# Mutating a minibinder against a Pseudomonas MarR regulator

The binder covers a helical surface and the adjoining strands and loop of a MarR family winged helix-turn-helix transcriptional regulator from Pseudomonas. Lysines and arginines surround exposed hydrophobic side chains on this surface.

Target: MLDLKSTTTQQIAMEAFFFGYQAFTAKADEMLARRGLSRVHHRILFFIAKYPGLSMKELLGYLGVSKQALNTPLRQLLEMNLVQSLAAEDDKRKRLLGFTAEGAKLEQALRREQAKLLQRVFNEAGETAVSGWLQVNQTLGHSRQSGTVEG

Starting binder, 93 residues: RSLRVVGIRLEKADGDAASADFDDDDDDDGFPYFQLSDDGTEVSVLLWDDDDDLWAYEYDVKSMTAVADDDTVTLTFGLDDGDVLTLVLVPED

Predicted starting complex, target first:
Amino acid sequence: MLDLKSTTTQQIAMEAFFFGYQAFTAKADEMLARRGLSRVHHRILFFIAKYPGLSMKELLGYLGVSKQALNTPLRQLLEMNLVQSLAAEDDKRKRLLGFTAEGAKLEQALRREQAKLLQRVFNEAGETAVSGWLQVNQTLGHSRQSGTVEG
Amino acid sequence: RSLRVVGIRLEKADGDAASADFDDDDDDDGFPYFQLSDDGTEVSVLLWDDDDDLWAYEYDVKSMTAVADDDTVTLTFGLDDGDVLTLVLVPED
């Protein structure tokens, strides 16, 4: 059915990846844009949700960006009362990141919209297609770590 | 209108002082953000350290004055221990 060495198959894959990602982010981008926010803000909100009590150093590590790239979007989230600083248990002067009630509502709404899209697409595509999609994307993720063997 | 901290000065009661500036031309490593408590008795200043962690420096406020000059607002806090904290603010676009 598909020739994996064909340039036609590669072009189809590139286009599918591009338009699929565009569709995946479209609703979240719209919701963020209404508040003057962008994808970098969404990524910050995502990691705060995933790792309660996230430090600034950890956030930079997960985002893979410089402090300069983070400063303005994080300050905007603080000023908009979507994110707040929290005192660390071992030193009250050290600040960790958390949501305000409004920030939690926004992140949950963004997550819910993306989950609804995935549910529809997975139901239409079927389990075999989803398993293949996961395998391809996981393989792609490992290729960024250079093709070195484990260990 | 949102205000951004571009300068911090702490003058100790014994005469020692420390200050830092934060402008758009430099890398914004300081990330200064300040919060005043609802009753006005506490101010906190959030700053990055050299290890990329965020820290709050909290002060007990006895008095506050504000001076506006063109686009600049200078807040001067008289602290309970006799220290003086000064924040220089400008509008954000």

All structures and outcomes here are computed predictions, untested by experiment. Each step mutates the baseline, the best binder so far, and is compared with it.

## 1. L3Y

L3, in the binder's first strand, grazes target E79. Tyrosine is predicted to be tolerated, with no real gain. It makes the same marginal contact, suggesting that its ring adds little. The baseline stays.

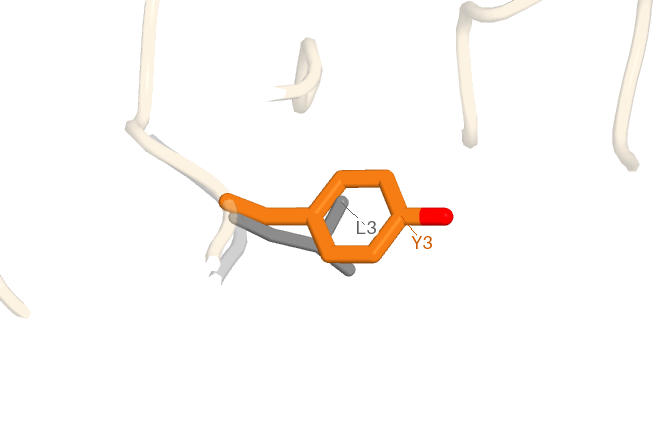
L3Y, with no target residue near enough to draw; close-ups show old side chains in gray, new ones in orange and target residues in blue. Only one of the repeated predictions is pictured each time, with dashes for its possible hydrogen bonds; a bond that most other predictions lack is treated as absent in the text.

## 2. D28E

Binder loop residue D28 brushes target N71. The prediction is that lengthening it is tolerated but neutral. E28 brushes target K67 instead, forming no salt bridge, and is not kept.

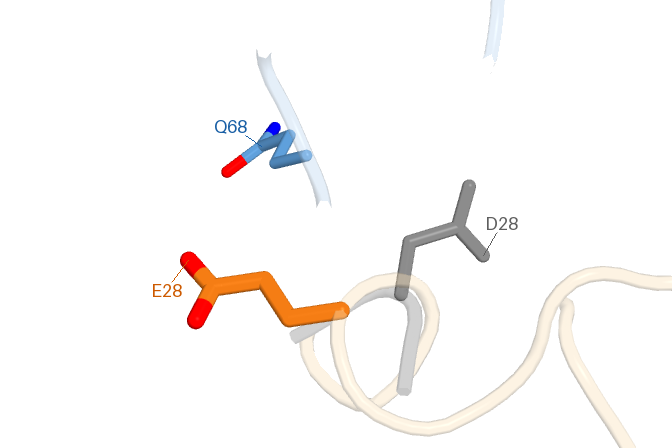
D28E with target Q68, the old binder overlaid on the new pose.

## 3. F31L + W55Y

Binder loop residue F31 rests against target N71, L74, R75 and L78, while W55, in strand 5, lies along target D91, R93 and K94. The pair is predicted to be advantageous and becomes the baseline.

L31 only skims R75. Y55 keeps the R93 and K94 packing and hydrogen-bonds to D91. Its hydroxyl may suit this charged loop, but neither mutation can be credited alone.

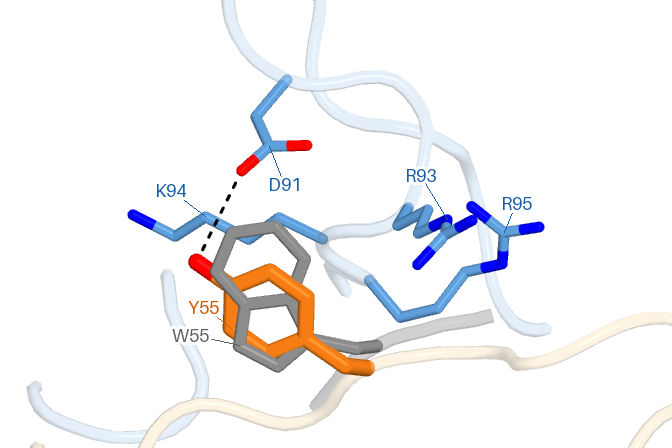
W55Y with target D91, R93, K94 and R95.

## 4. A66R

A66, in binder strand 5, has no lasting contact with the target. Arginine is predicted to be tolerated without benefit, probably because it makes none either. It is not carried forward.

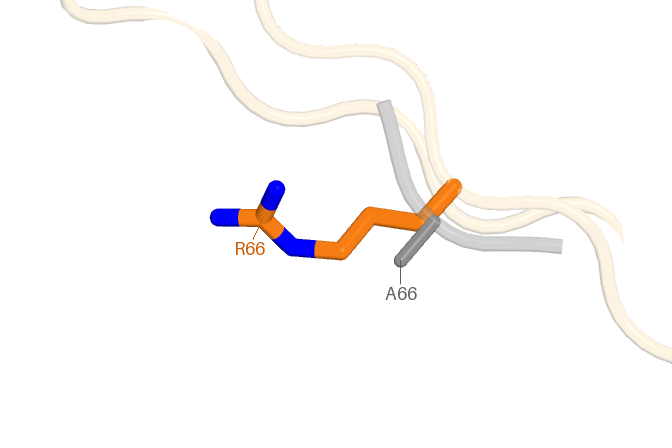
A66R, with no target residue within drawing range.

## 5. Y33R

Y33, in binder strand 3, packs against target L78 and E79. Arginine here is predicted to be severely damaging and is dropped. No reliable bound arrangement emerges, so any explanation is tentative: a positive side chain may cover L78 poorly and be repelled by nearby target R75.

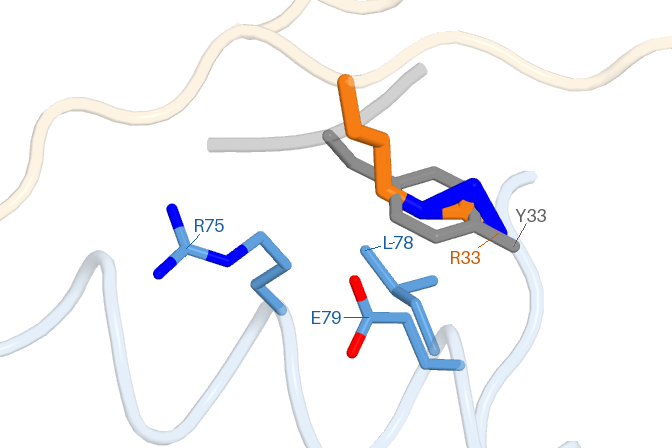
Y33R with target R75, L78 and E79.

## 6. L46E + E92L

L46, in binder strand 4, lightly touches target L78 and R95. Binder loop residue E92 packs and hydrogen-bonds with target T72 and forms a salt bridge with R75. Together the mutations are predicted to be damaging, and the baseline stands.

E46 packs against R95, but L92 makes no stable contact. Binder E58 also loses its R95 salt bridge, and Y33 and W48 lose some packing. The missing charge pairs are a plausible cause, though the mutations are not separated.

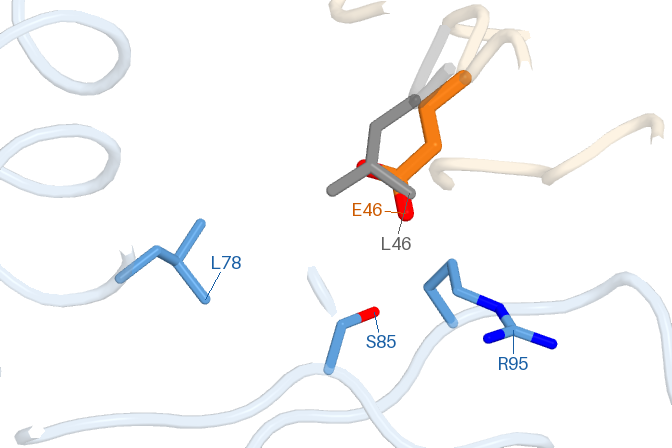
L46E with target L78, S85 and R95.

## 7. L54T

L54, in binder strand 5, sits against target M56 and R95 and pairs its backbone with R95. Threonine is predicted to be highly damaging and is discarded. The binder has no dependable placement; the shorter side chain, branched next to the backbone, probably cannot fill leucine's space.

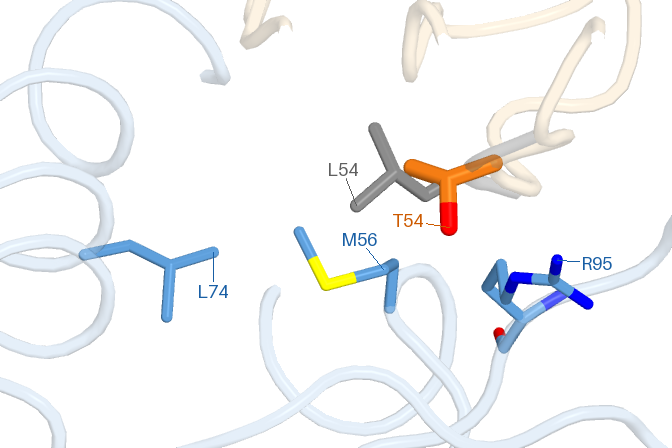
L54T with target M56, L74 and R95.

## 8. L46A

This step trims binder L46, with its faint contacts to target L78 and R95. The outcome is predicted to be even: alanine is tolerated but not adopted.

A46 loses touch with the target. Binder D29 gains packing with Q68 and Y33 a hydrogen bond to S85, while the Y33 contact with E79 and the E58 salt bridge disappear. Leucine seems dispensable, and that salt bridge alone is unlikely to explain step 6.

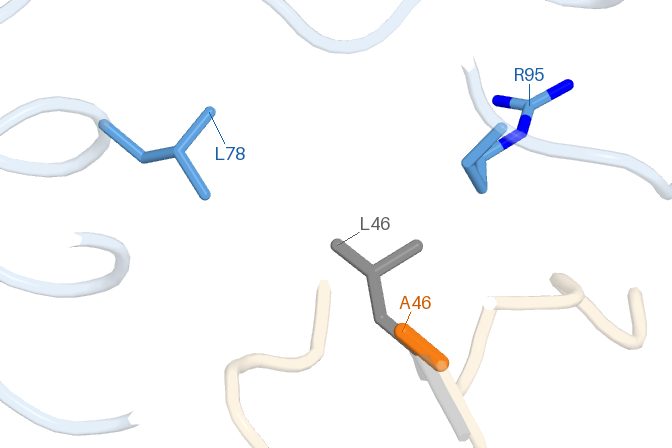
L46A with target L78 and R95.

## 9. Y33L + W48L

Binder Y33 contacts target L78 and E79. W48, in strand 4, spans target M56, L60, K67 and L70 and hydrogen-bonds to N71. Replacing both rings is predicted to be tolerated, leaving the baseline unchanged.

L33 shifts to R75, L48 retains M56 and K67, and binder L31 now reaches M56. Smaller hydrophobic residues apparently can repack this surface, which suggests that step 5 reflects arginine's character more than the missing ring.

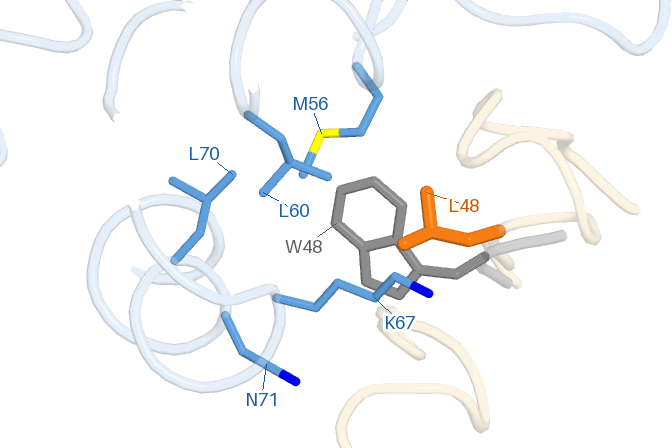
W48L with target M56, L60, K67, L70 and N71.

## 10. L3M + E92L

Binder L3 grazes target R75 and E79, while E92 engages T72 and R75. This combination is predicted to be damaging and is set aside. Its bound position is uncertain. E92L is shared with step 6, pointing to the lost glutamate, although it is never tested alone.

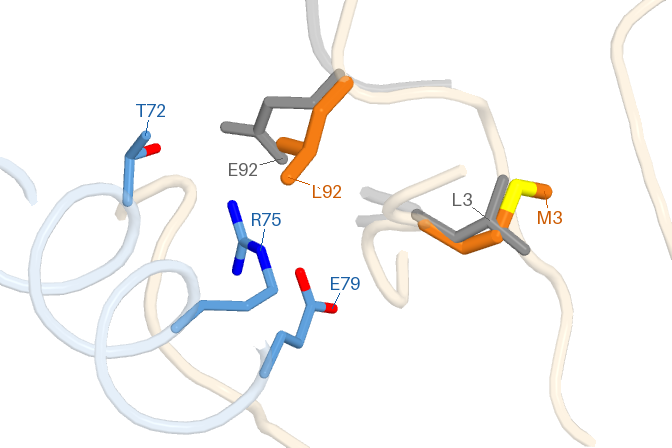
E92L and L3M with target T72, R75 and E79, the variant overlaid on the earlier pose.

## 11. D27P + D53E

Binder loop residue D27 has no persistent contact in this baseline. D53, in strand 5, hydrogen-bonds to the target's K57 backbone and packs against K94, forming a salt bridge. The two mutations are predicted to be advantageous, and both carry forward.

P27 makes a backbone hydrogen bond with Q68. E53 keeps the old interactions and adds hydrogen bonds to S55 and the M56 backbone, plus packing with K57. Longer reach, a stiffer loop or both may help.

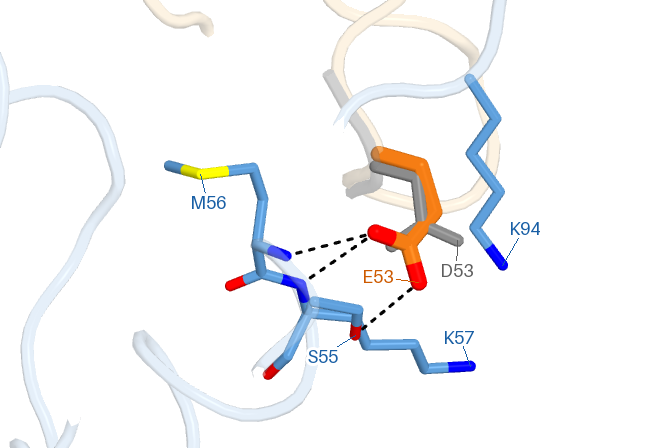
D53E with target S55, M56, K57 and K94.

## 12. D28P

Binder D28 now hydrogen-bonds through its backbone to target K67. A second proline in this loop is predicted to be damaging, so aspartate stays.

P28 packs against Q68 without that bond. Binder L31 gains contact with L74, but D52 loses L60. Consecutive prolines may restrict the loop too much, whereas glutamate, tolerated earlier, leaves the backbone free.

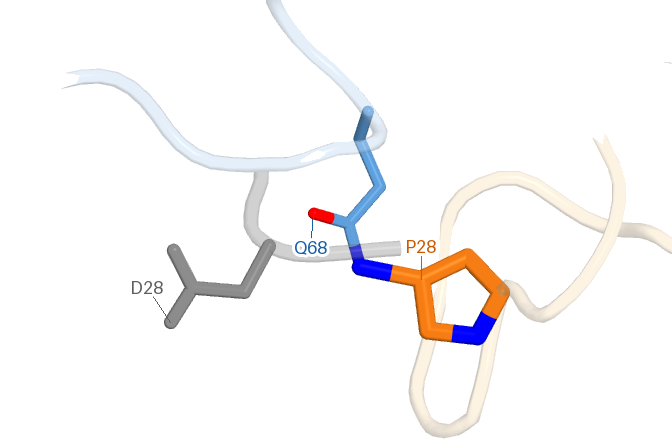
D28P with target Q68, the old binder overlaid on the new pose.

## 13. W48M

Binder W48 currently lies against target M56, L60 and K67. Methionine is predicted to be advantageous and enters the baseline.

M48 retains M56 and K67, and binder L54 gains packing against R95, although E53 loses its bonds to the target backbone. A flexible hydrophobic chain may let strand 5 settle better, but the contacts do not clearly explain the gain.

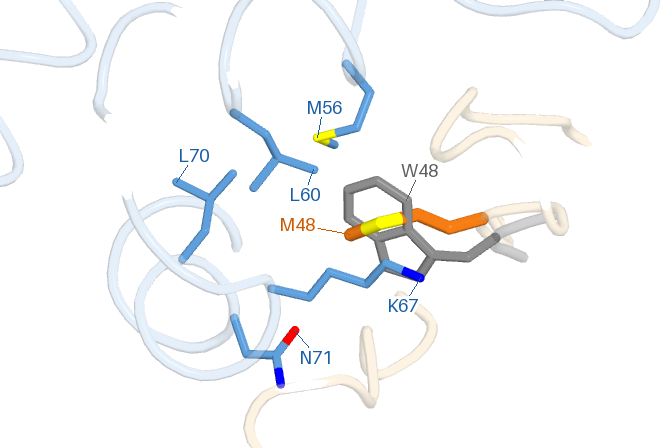
W48M with target M56, L60, K67, L70 and N71.

## 14. L3Y + L54V

Binder L3 skims target R75 and E79; L54 packs against M56 and R95 and pairs with the R95 backbone. Predicted to be strongly damaging, the combination is dropped.

Y3 grazes E79 and V54 keeps leucine's partners, but binder S2, P27 and L31 lose contacts with R75, K67 and N71, respectively. L3Y was neutral on the starting design, so valine is the likelier cause. It resembles threonine in shape, suggesting that hydrophobicity is insufficient without leucine's reach.

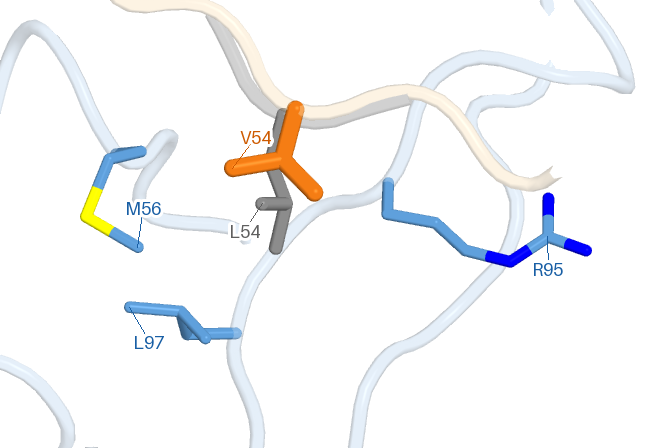
L54V with target M56, R95 and L97.

## 15. D29S

Binder loop residue D29 hydrogen-bonds through its backbone to target N71. The prediction marks serine as advantageous, making this the new baseline.

S29 keeps that bond. Binder D24 gains a salt bridge with target R75 and L31 packs against L74, although binder R4 approaches the like-charged R75, and S2 and P27 lose hydrogen bonds. Removing one charge from this aspartate-rich loop may let it rearrange favorably.

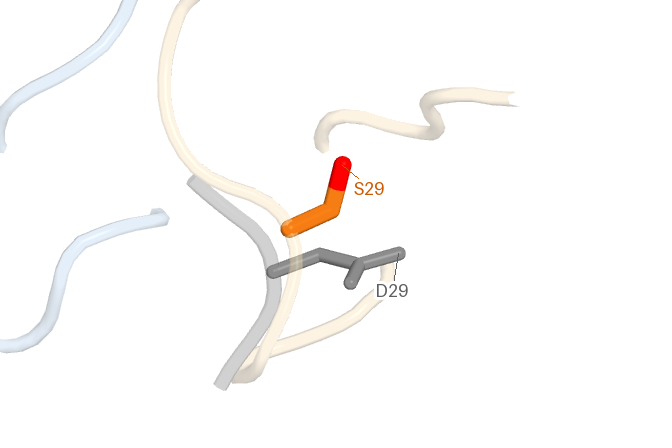
D29S, with no target residue close enough to show.

## 16. A56E

A56, in binder strand 5, pairs its backbone with target R93 and packs against R95. Glutamate is predicted to be damaging and is not retained.

E56 preserves both contacts and adds an R95 salt bridge. Elsewhere, P27 regains its backbone bonds, but the D24 salt bridge and the L31 contact with L74 vanish. The larger side chain may shift the binder, offsetting its local gain.

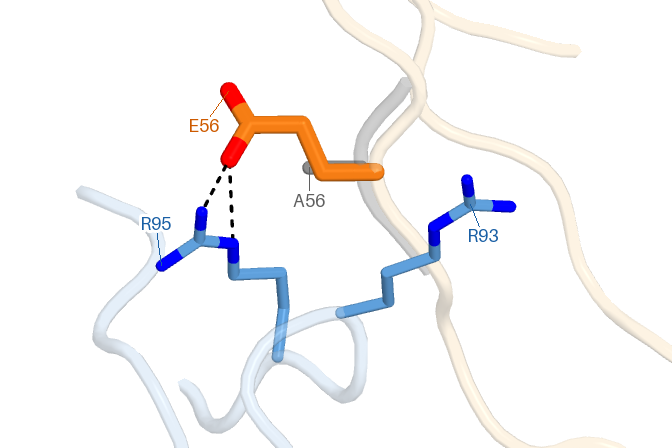
A56E with target R93 and R95.

## The resulting design

The best design comes from step 15 and carries D27P + D29S + F31L + W48M + D53E + W55Y. It is predicted to be a large improvement on the start, with a confidently modelled interface.

Final binder: RSLRVVGIRLEKADGDAASADFDDDDPDSGLPYFQLSDDGTEVSVLLMDDDDELYAYEYDVKSMTAVADDDTVTLTFGLDDGDVLTLVLVPED

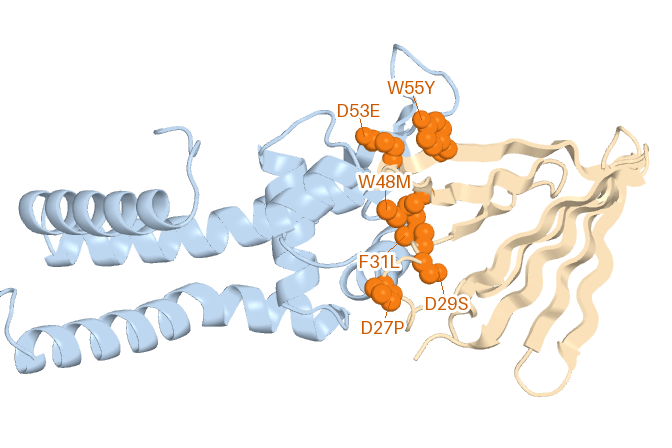
The final complex, with the target in pale blue, the binder in pale orange and mutated side chains as orange spheres.

## What the target wants

The predictions favor a binder strand whose backbone pairs with target K57, R95 and R93 through positions 52, 54 and 56. Along it, they favor leucine at 54 against target M56, tyrosine at 55 against R93 and K94, and a small alanine at 56. Hydrophobic side chains suit the helical surface: methionine at 48 against M56 and K67, leucine at 31 against L74, and tyrosine at 33 against L78, where leucine is also tolerated alongside W48L.

Acidic binder residues meet the target's basic rim, with D52 at K67, E53 beside K57 and K94, E58 at R95, and D24 and E92 at R75. More negative charge is not always favored, as positions 29 and 56 show. Positions 3, 46 and 66 appear less demanding. The predictions argue against short, branched residues at 54, arginine at 33, proline at 28 beside P27, glutamate at 56 and, less certainly, removing the glutamate at 92.